The starting design is a 69-residue minibinder that lays two helices across a largely helical surface of its target, a DUF7768 domain-containing protein.

Target sequence: MESDLEKLVVIESPFKGEGYHETELNILYARACVHDSLTRGEYPYASHLFYTQDGILNDKDEKERSLGINAGISWGNLAKKTVVYQDRGISKGMEYGIKRAKEQGKEIEFRNLPNYDSFLQKAKEKVSGKDYEFKK

Starting binder sequence: MENFEGLTAKEAFAILMKAQGKHFEAYDKFMAALLGGEDDEDLKEEFRVTWVRAMNAMNAFLEAVKAQQ

Predicted structure:
Amino acid sequence: MESDLEKLVVIESPFKGEGYHETELNILYARACVHDSLTRGEYPYASHLFYTQDGILNDKDEKERSLGINAGISWGNLAKKTVVYQDRGISKGMEYGIKRAKEQGKEIEFRNLPNYDSFLQKAKEKVSGKDYEFKK
Amino acid sequence: MENFEGLTAKEAFAILMKAQGKHFEAYDKFMAALLGGEDDEDLKEEFRVTWVRAMNAMNAFLEAVKAQQ
């Protein structure tokens, strides 16, 4: 019987892309990775899904700011495993997270989403429906 | 404000997932408005409130996990 502690994972996936279009695709990808992790019986945490709009949240409220900082630190310290979803490549930010996880003695597992091509088709349609103006 | 006392880790996690879903919805609405040229204060507040609720649920979940040690 696996303890709740052993189910904790940190998700590594890309965030910043070339413009808003790619960044929004990366956010949708991260949500799909969290869902995939849930179907495996894990408790996933993907930090950039909660901090994607730094400076939009009211950072002047120190109580609110401390909530996010403490939660992220606590999850990262408790999780024994980092799961890297690599369908969209491994960014420099992900490389840093992997390096830190190795230094902390975490288990590192590399994954691909089941049916990534289907995800990508649907995600591109959703992003286009929002009229994102990220033309090169 | 919310009382998470006495919840199992599994129960607290279910609350966290619901709060996370509400936060994703609020993010999507606010970002769509923002990229459309509108800095909508009501949507921004909903984004903030759902974030706070998700963080409170997350901290409660982590406390429940720690209590199992």
């Amino acid at each position: 019987m696996e303890s709740d502690l052993e189910k904790l994972v940190v998700i590594e996936s890309p965030f910043k892309g070339e413009g808003y279009h790619e960044t929004e695709l990366n956010i949708l990808y991260a949500r799909a990775c969290v869902h995939d992790s849930l179907t495996r019986g894990e408790y996933p945490y993907a930090s950039h899904l909660f901090y994607t709009q730094d400076g939009i949240l009211n950072d002047k409220d120190e109580k609110e700011r401390s909530l996010g900082i403490n939660a992220g630190i606590s999850w990262g310290n408790l999780a024994k495993k980092t799961v890297v979803y690599q369908d969209r490549g491994i960014s420099k930010g992900m490389e840093y997270g992997i390096k830190r996880a190795k230094e902390q003695g975490k288990e590192i597992e590399f994954r691909n989403l089941p049916n990534y091509d289907s995800f990508l088709q649907k995600a591109k349609e959703k992003v286009s429906g929002k009229d994102y103006e990220f033309k090169k | 404000m919310e009382n998470f006392e006495g919840l199992t880790a599994k129960e607290a996690f279910a609350i966290l997932m619901k709060a996370q879903g509400k936060h994703f919805e609020a993010y999507d609405k606010f970002m769509a408005a923002l990229l459309g040229g509108e800095d909508d204060e009501d949507l921004k507040e909903e984004f903030r409130v759902t974030w706070v609720r998700a963080m409170n649920a997350m901290n409660a979940f982590l406390e429940a996990v720690k209590a199992q040690q």

The binder's second helix provides much of the hydrophobic interface: Trp51, Met55 and Met58 gather around target Phe50, while Phe61 and Leu62 rest on target Trp75. The first helix adds further packing and a polar patch, where Tyr27 hydrogen-bonds to target Glu24 and Asp28 forms salt bridges with target Arg31 and Lys126. All structures and mutational effects described here come from computation, not experiment. Each design is compared with its parent, the best design up to that point.

## Design 1: L62N

With L62N, predicted affinity falls sharply. Leu62 packs against target Ala71, Ser74 and Trp75. Asparagine stays in this patch and hydrogen-bonds to the Ala71 backbone, but that probably does not repay the cost of burying a polar amide.

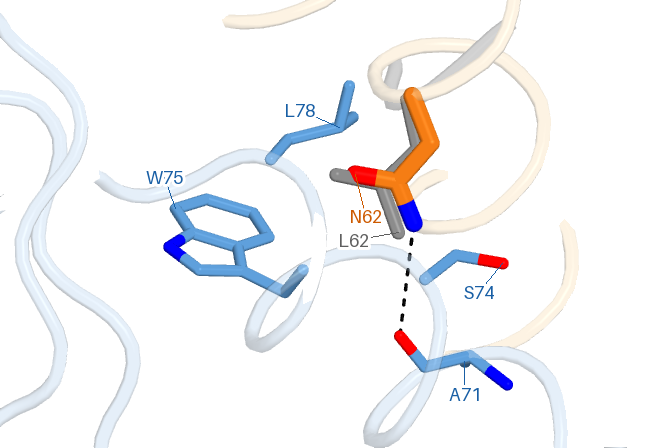
L62N beside target Ala71, Ser74, Trp75 and Leu78, with the old side chain gray, the new one orange and target residues blue. The close-ups each come from a single predicted structure, whose polar contacts are dashed; the text counts only contacts that most of the models share.

## Design 2: L62M

L62M is predicted to be deleterious. Methionine keeps target Ser74 and Trp75 but trades Ala71 for Leu78. The penalty is smaller than for asparagine, suggesting that both hydrophobicity and leucine's branched shape matter here.

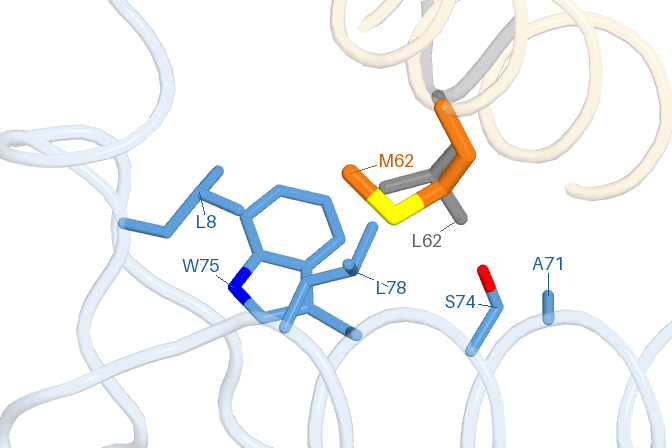
L62M with target Ala71, Ser74, Trp75 and Leu78.

## Design 3: Q20Y

Q20Y weakens the modelled interaction. Glutamine and tyrosine both lie against target Phe50, and the binder even gains packing elsewhere, so the contacts do not explain the loss.

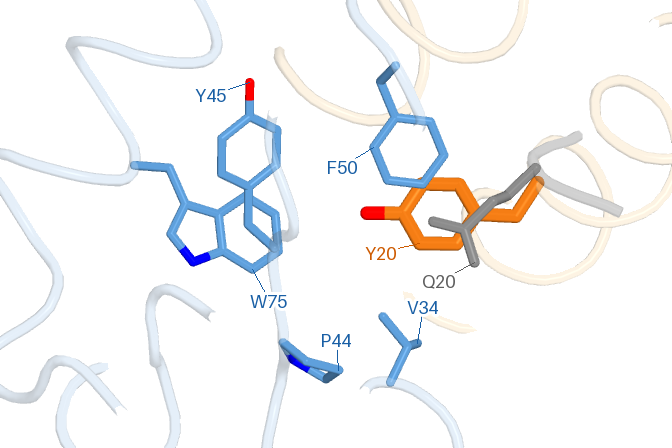
Q20Y near target Tyr45, Phe50 and Trp75.

## Design 4: H23F and F47M

The design carrying H23F and F47M is predicted to bind more tightly and becomes the parent. Phe23 keeps histidine's contact with target Phe50 and may be a better, less polar partner for that ring. Met47 retains target Leu57 but gives up Gln53 and Ile56. Neither mutation is tested alone, so the gain belongs to the pair.

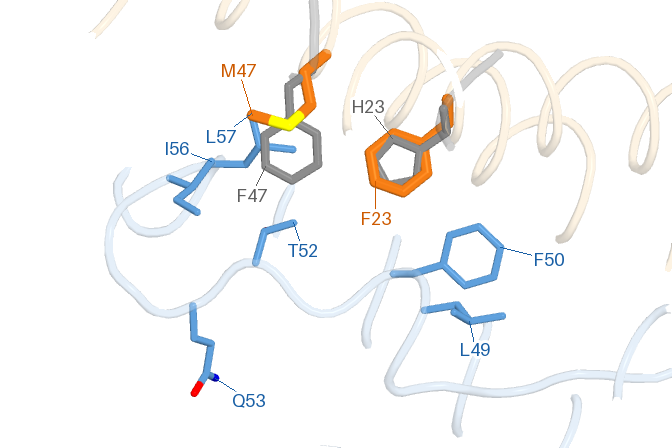
H23F and F47M with target Phe50, Gln53, Ile56 and Leu57.

## Design 5: V52H and M55N

Predicted affinity falls when V52H and M55N are combined. His52 adds a hydrogen bond to target Glu64, but binder Arg48 loses its salt bridge to the same residue. Met55 had packed against target Phe50, Leu67 and Gly68, whereas the shorter Asn55 hardly reaches the surface. These losses plausibly outweigh the new bond.

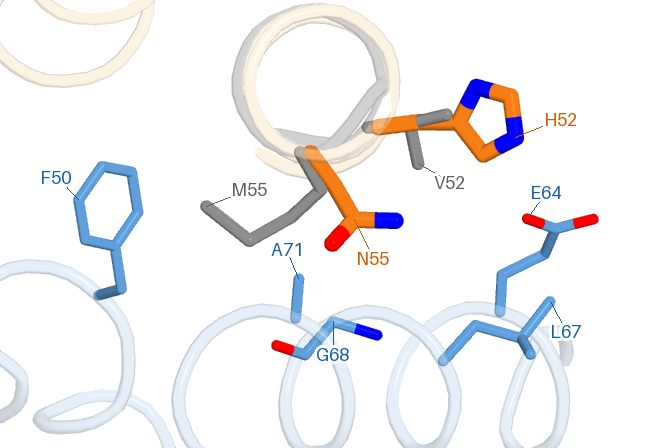
V52H and M55N facing target Phe50, Glu64, Leu67 and Gly68.

## Design 6: F23L and D28T

With F23L and D28T, the modelled interaction gets weaker. Leu23 still meets target Phe50, but neutral Thr28 cannot replace the salt bridge from Asp28 to target Arg31. The missing charge pair is a likely cause, although removing the binder's aromatic ring may also contribute.

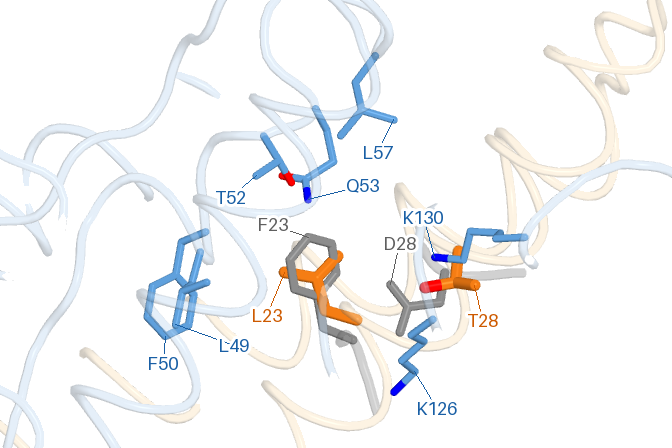
F23L and D28T with target Phe50, Lys126 and Lys130.

## Design 7: L16I, F24A, Y27A and Q68F

The combination of L16I, F24A, Y27A and Q68F is predicted to be strongly deleterious. Ile16 loses hold of target Trp75, and the alanines give up packing against target Arg31, Leu49 and Ile27. Phe68 finds target Met1, apparently poor compensation for stripping so much from the first helix.

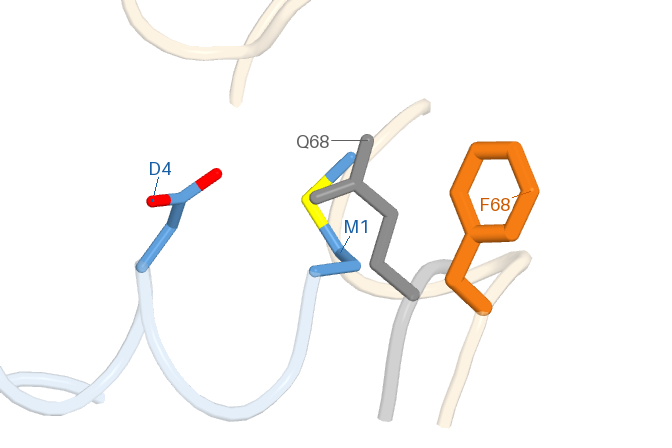
Q68F beside target Met1 and Asp4.

## Design 8: M58N and K66L

M58N with K66L lowers predicted affinity. Met58 fills a space among target Tyr45, Phe50, Ala71 and Trp75, of which asparagine reaches only Trp75. Leu66 touches target Leu78 just as lysine did, so the lost packing at binder position 58 is the likelier explanation.

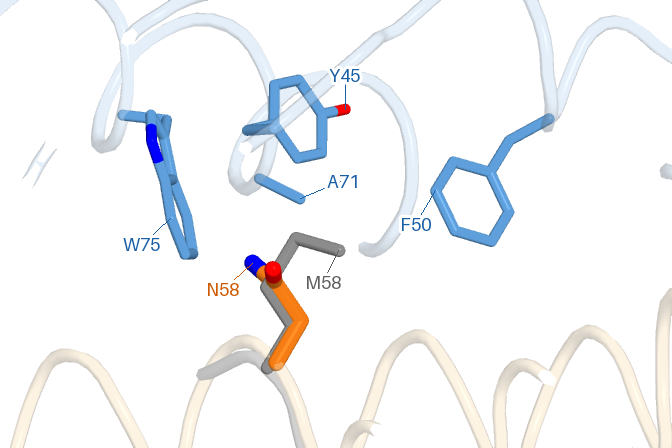
M58N among target Tyr45, Phe50, Ala71 and Trp75.

## Design 9: F13Y and L35I

A binder with F13Y and L35I is predicted to bind more weakly. Tyr13 keeps target Leu38 and Tyr43, adds Trp75 and hydrogen-bonds to the Pro44 backbone. Ile35 stays on target Tyr20 while exchanging Phe134 for Lys130. These contacts offer no clear reason for the decline.

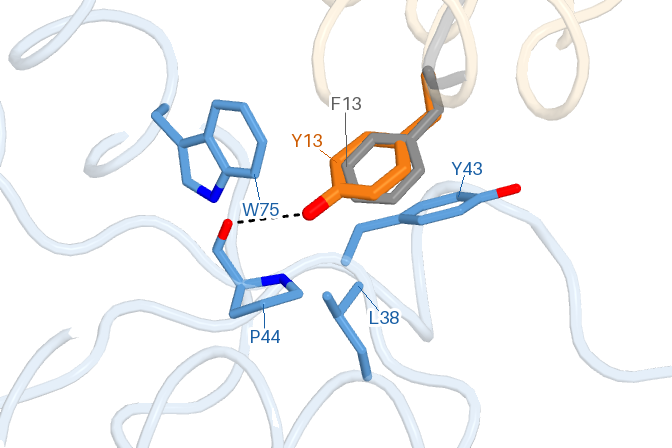
F13Y with target Leu38, Tyr43, Pro44 and Trp75.

## Design 10: K10A, N56I, N59D and F61R

Together, K10A, N56I, N59D and F61R cause a large fall in predicted affinity. The binder cannot be placed reliably, so only the parent's contacts offer clues. There, Lys10 and Asn56 merely graze the target, Asn59 touches target Ala71, and Phe61 nestles among target Leu8, Tyr43 and Trp75. A charged arginine in that hydrophobic cluster is a plausible, but unisolated, cause.

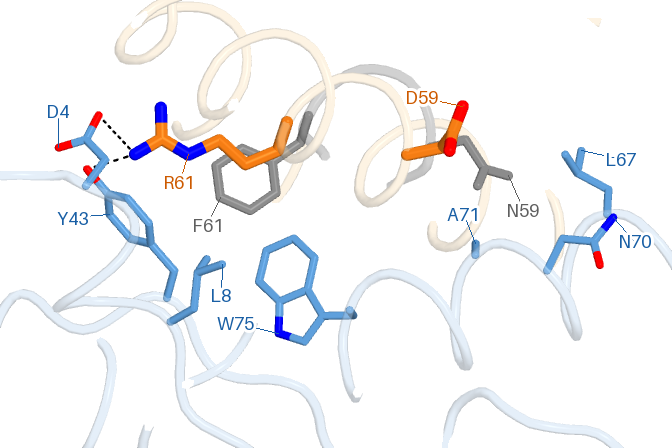
F61R and N59D with target Leu8, Tyr43, Ala71 and Trp75.

## Design 11: Y27F and F61L

Y27F and F61L make the modelled interaction much weaker. Phe27 preserves the contact with target Ile27, while Leu61 keeps target Tyr43 and Trp75 but no longer reaches Leu8. This suggests that binder position 61 needs a large ring, though an effect of the missing tyrosine hydroxyl cannot be excluded.

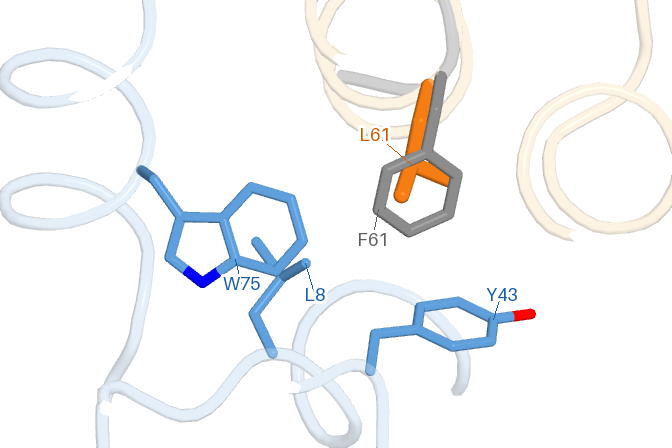
F61L beside target Leu8, Tyr43 and Trp75.

## Design 12: F24L, F30Y, M55F and M58K

The set F24L, F30Y, M55F and M58K is predicted to be deleterious. Leu24 and Tyr30 keep their predecessors' partners. Phe55, however, only brushes the surface around target Phe50 and Gly68, where methionine had packed. Lys58 loses target Ala71 and brings a charge among aromatic rings. Flexible, uncharged methionines may suit both sites better.

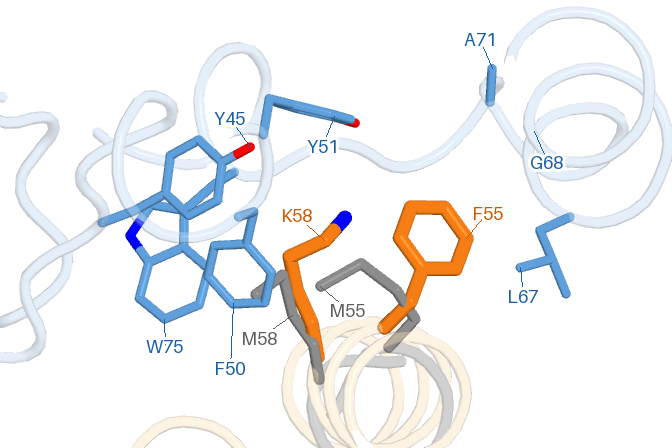
M55F and M58K with target Tyr45, Phe50, Gly68, Ala71 and Trp75.

## Design 13: Q20M and N59Q

Predicted affinity drops with Q20M and N59Q. Met20 remains against target Phe50, but Gln59, despite its extra length, makes only marginal contact with target Ala71, on which asparagine rested. Binder Arg48 also leaves target Leu57. Either mutation could be responsible.

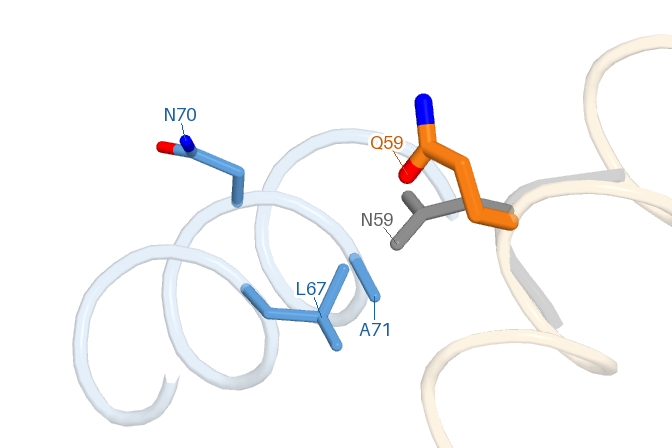
N59Q near target Leu67, Asn70 and Ala71.

## Design 14: K10S and Q20F

The design with K10S and Q20F is predicted to bind far more weakly. Binder position 10 only skims target Tyr43 before and after, and position 20 stays on target Phe50, leaving the large effect unexplained. Still, designs with tyrosine, methionine or phenylalanine in place of Gln20 all fall below their parents, hinting that hydrophobic bulk is unwelcome there.

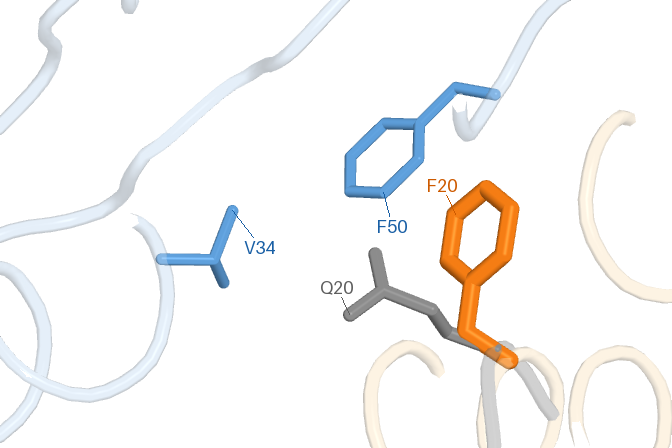
Q20F with target Val34 and Phe50.

## Design 15: Y27R

Y27R raises predicted affinity and is carried forward. In the parent, Tyr27 packs against target Ile27; arginine instead forms a salt bridge with target Glu24. It also approaches the positive charge of target Arg31, but the attraction appears to outweigh that repulsion.

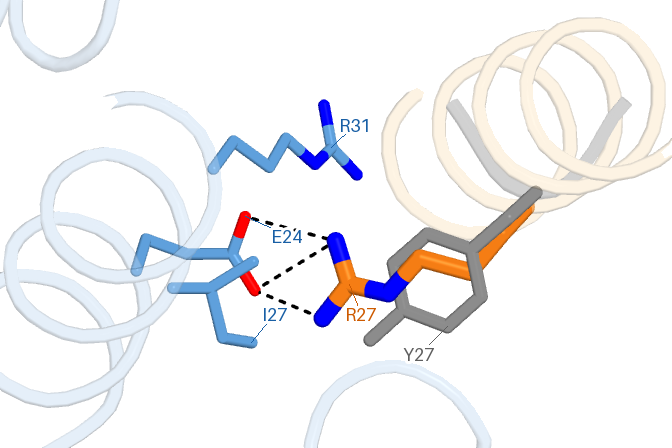
Y27R beside target Glu24, Ile27 and Arg31.

## Design 16: F24N, F30Y, L35Y and N56R

With F24N, F30Y, L35Y and N56R, the modelled interaction gets stronger, and this design becomes the parent. Asn24 keeps target Arg31 but releases Leu49, and Tyr35 keeps target Tyr20 while moving from Lys130 to Asp131. Tyr30 stays on target Ile56, and Arg56, like the asparagine before it, scarcely meets target Leu67. Elsewhere, Arg27 gains packing against target Ile27, and Arg48 against target Ile56. The benefit may come from several small adjustments and cannot be assigned to one mutation.

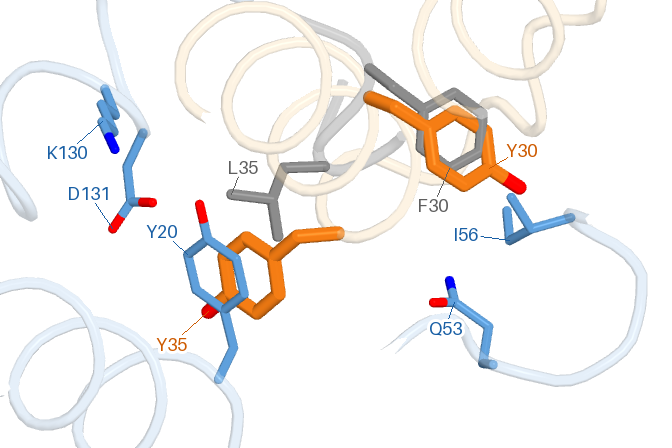
L35Y and F30Y with target Tyr20, Ile56, Lys130 and Asp131.

## Design 17: A9Y

A9Y is predicted to be highly deleterious. Tyrosine keeps alanine's contact with target Asp4, adds a hydrogen bond to it and reaches target Tyr43. However, binder Val65 loses its packing against Asp4, and binder Gln68 loses its hydrogen bond to that residue. The large ring probably crowds a site where both binder helices converge.

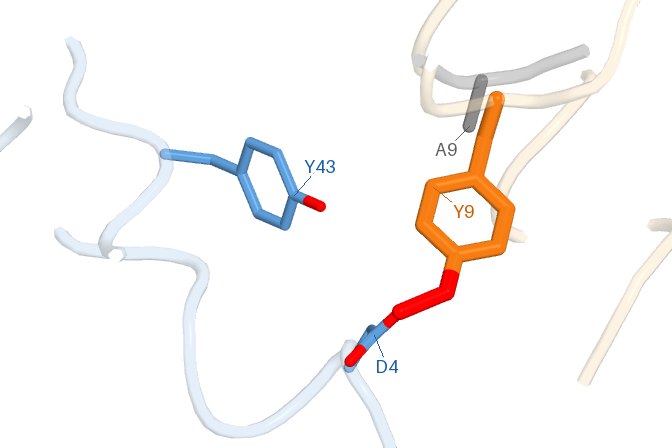
A9Y next to target Asp4 and Tyr43.

## Design 18: F13L, A33V, M47K and R48Q

Combining F13L, A33V, M47K and R48Q reduces predicted affinity. Arg48 had lain along target Ile56, Leu57 and Asn58 and formed a salt bridge with Glu64; glutamine makes no lasting contact. Lys47 gives up target Ile56, as do binder Tyr30 and Lys44, and Leu13 loses target Leu38. New packing between Val33 and target Phe134 seems too little to offset these losses.

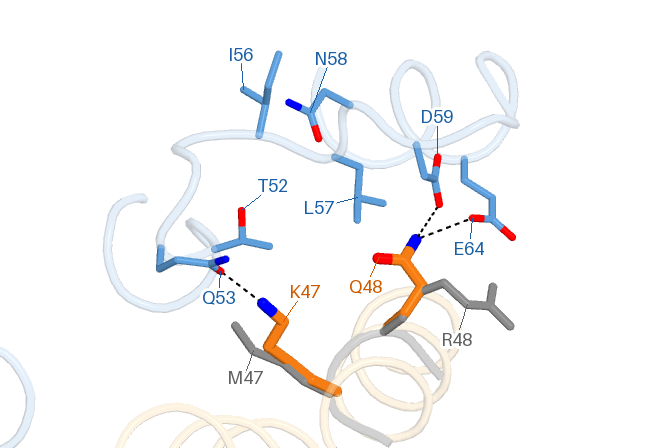
R48Q and M47K with target Ile56, Leu57, Asn58 and Glu64.

## What the target asks of a binder

Design 16 is the best overall and is predicted to bind far more tightly than the starting design. It carries H23F, F24N, Y27R, F30Y, L35Y, F47M and N56R.

Final binder sequence: MENFEGLTAKEAFAILMKAQGKFNEARDKYMAALYGGEDDEDLKEEMRVTWVRAMRAMNAFLEAVKAQQ

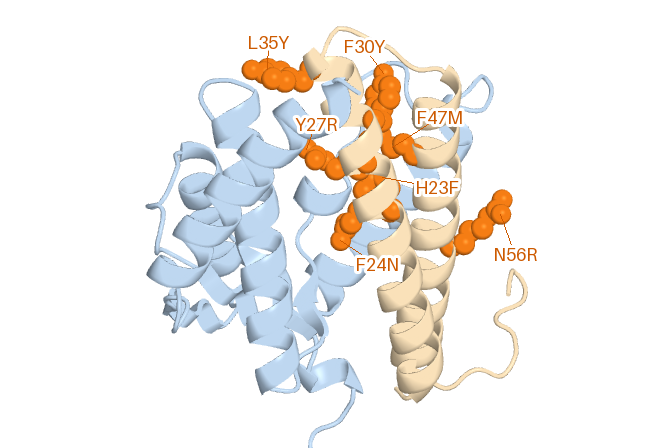
The final complex, with the target pale blue, the binder pale orange and side chains that differ from the start shown as orange spheres.

The predictions favor an intact hydrophobic core around target Phe50 and Trp75. On the binder, this means Trp51, which also hydrogen-bonds to the Phe50 backbone, methionines at 55 and 58, phenylalanine at 61 and leucine at 62. The case for Leu62 rests on single mutations, while the others are inferred from contacts or combined changes. Binder Phe23 and Met47 are favored as a pair.

Around the core, the predictions favor complementary charges: Arg27 for target Glu24, Asp28 for target Arg31, and Arg48 for target Glu64 and the neighboring loop. Binder Asn24, Tyr30, Tyr35 and Arg56 are favored as a group.

The changes to avoid in the binder, according to these models, are polar or charged side chains in the core, a bulky ring in place of Ala9 and large hydrophobic replacements for Gln20. An added hydrogen bond is no guarantee of higher predicted affinity, particularly when it comes at the expense of existing packing or a salt bridge.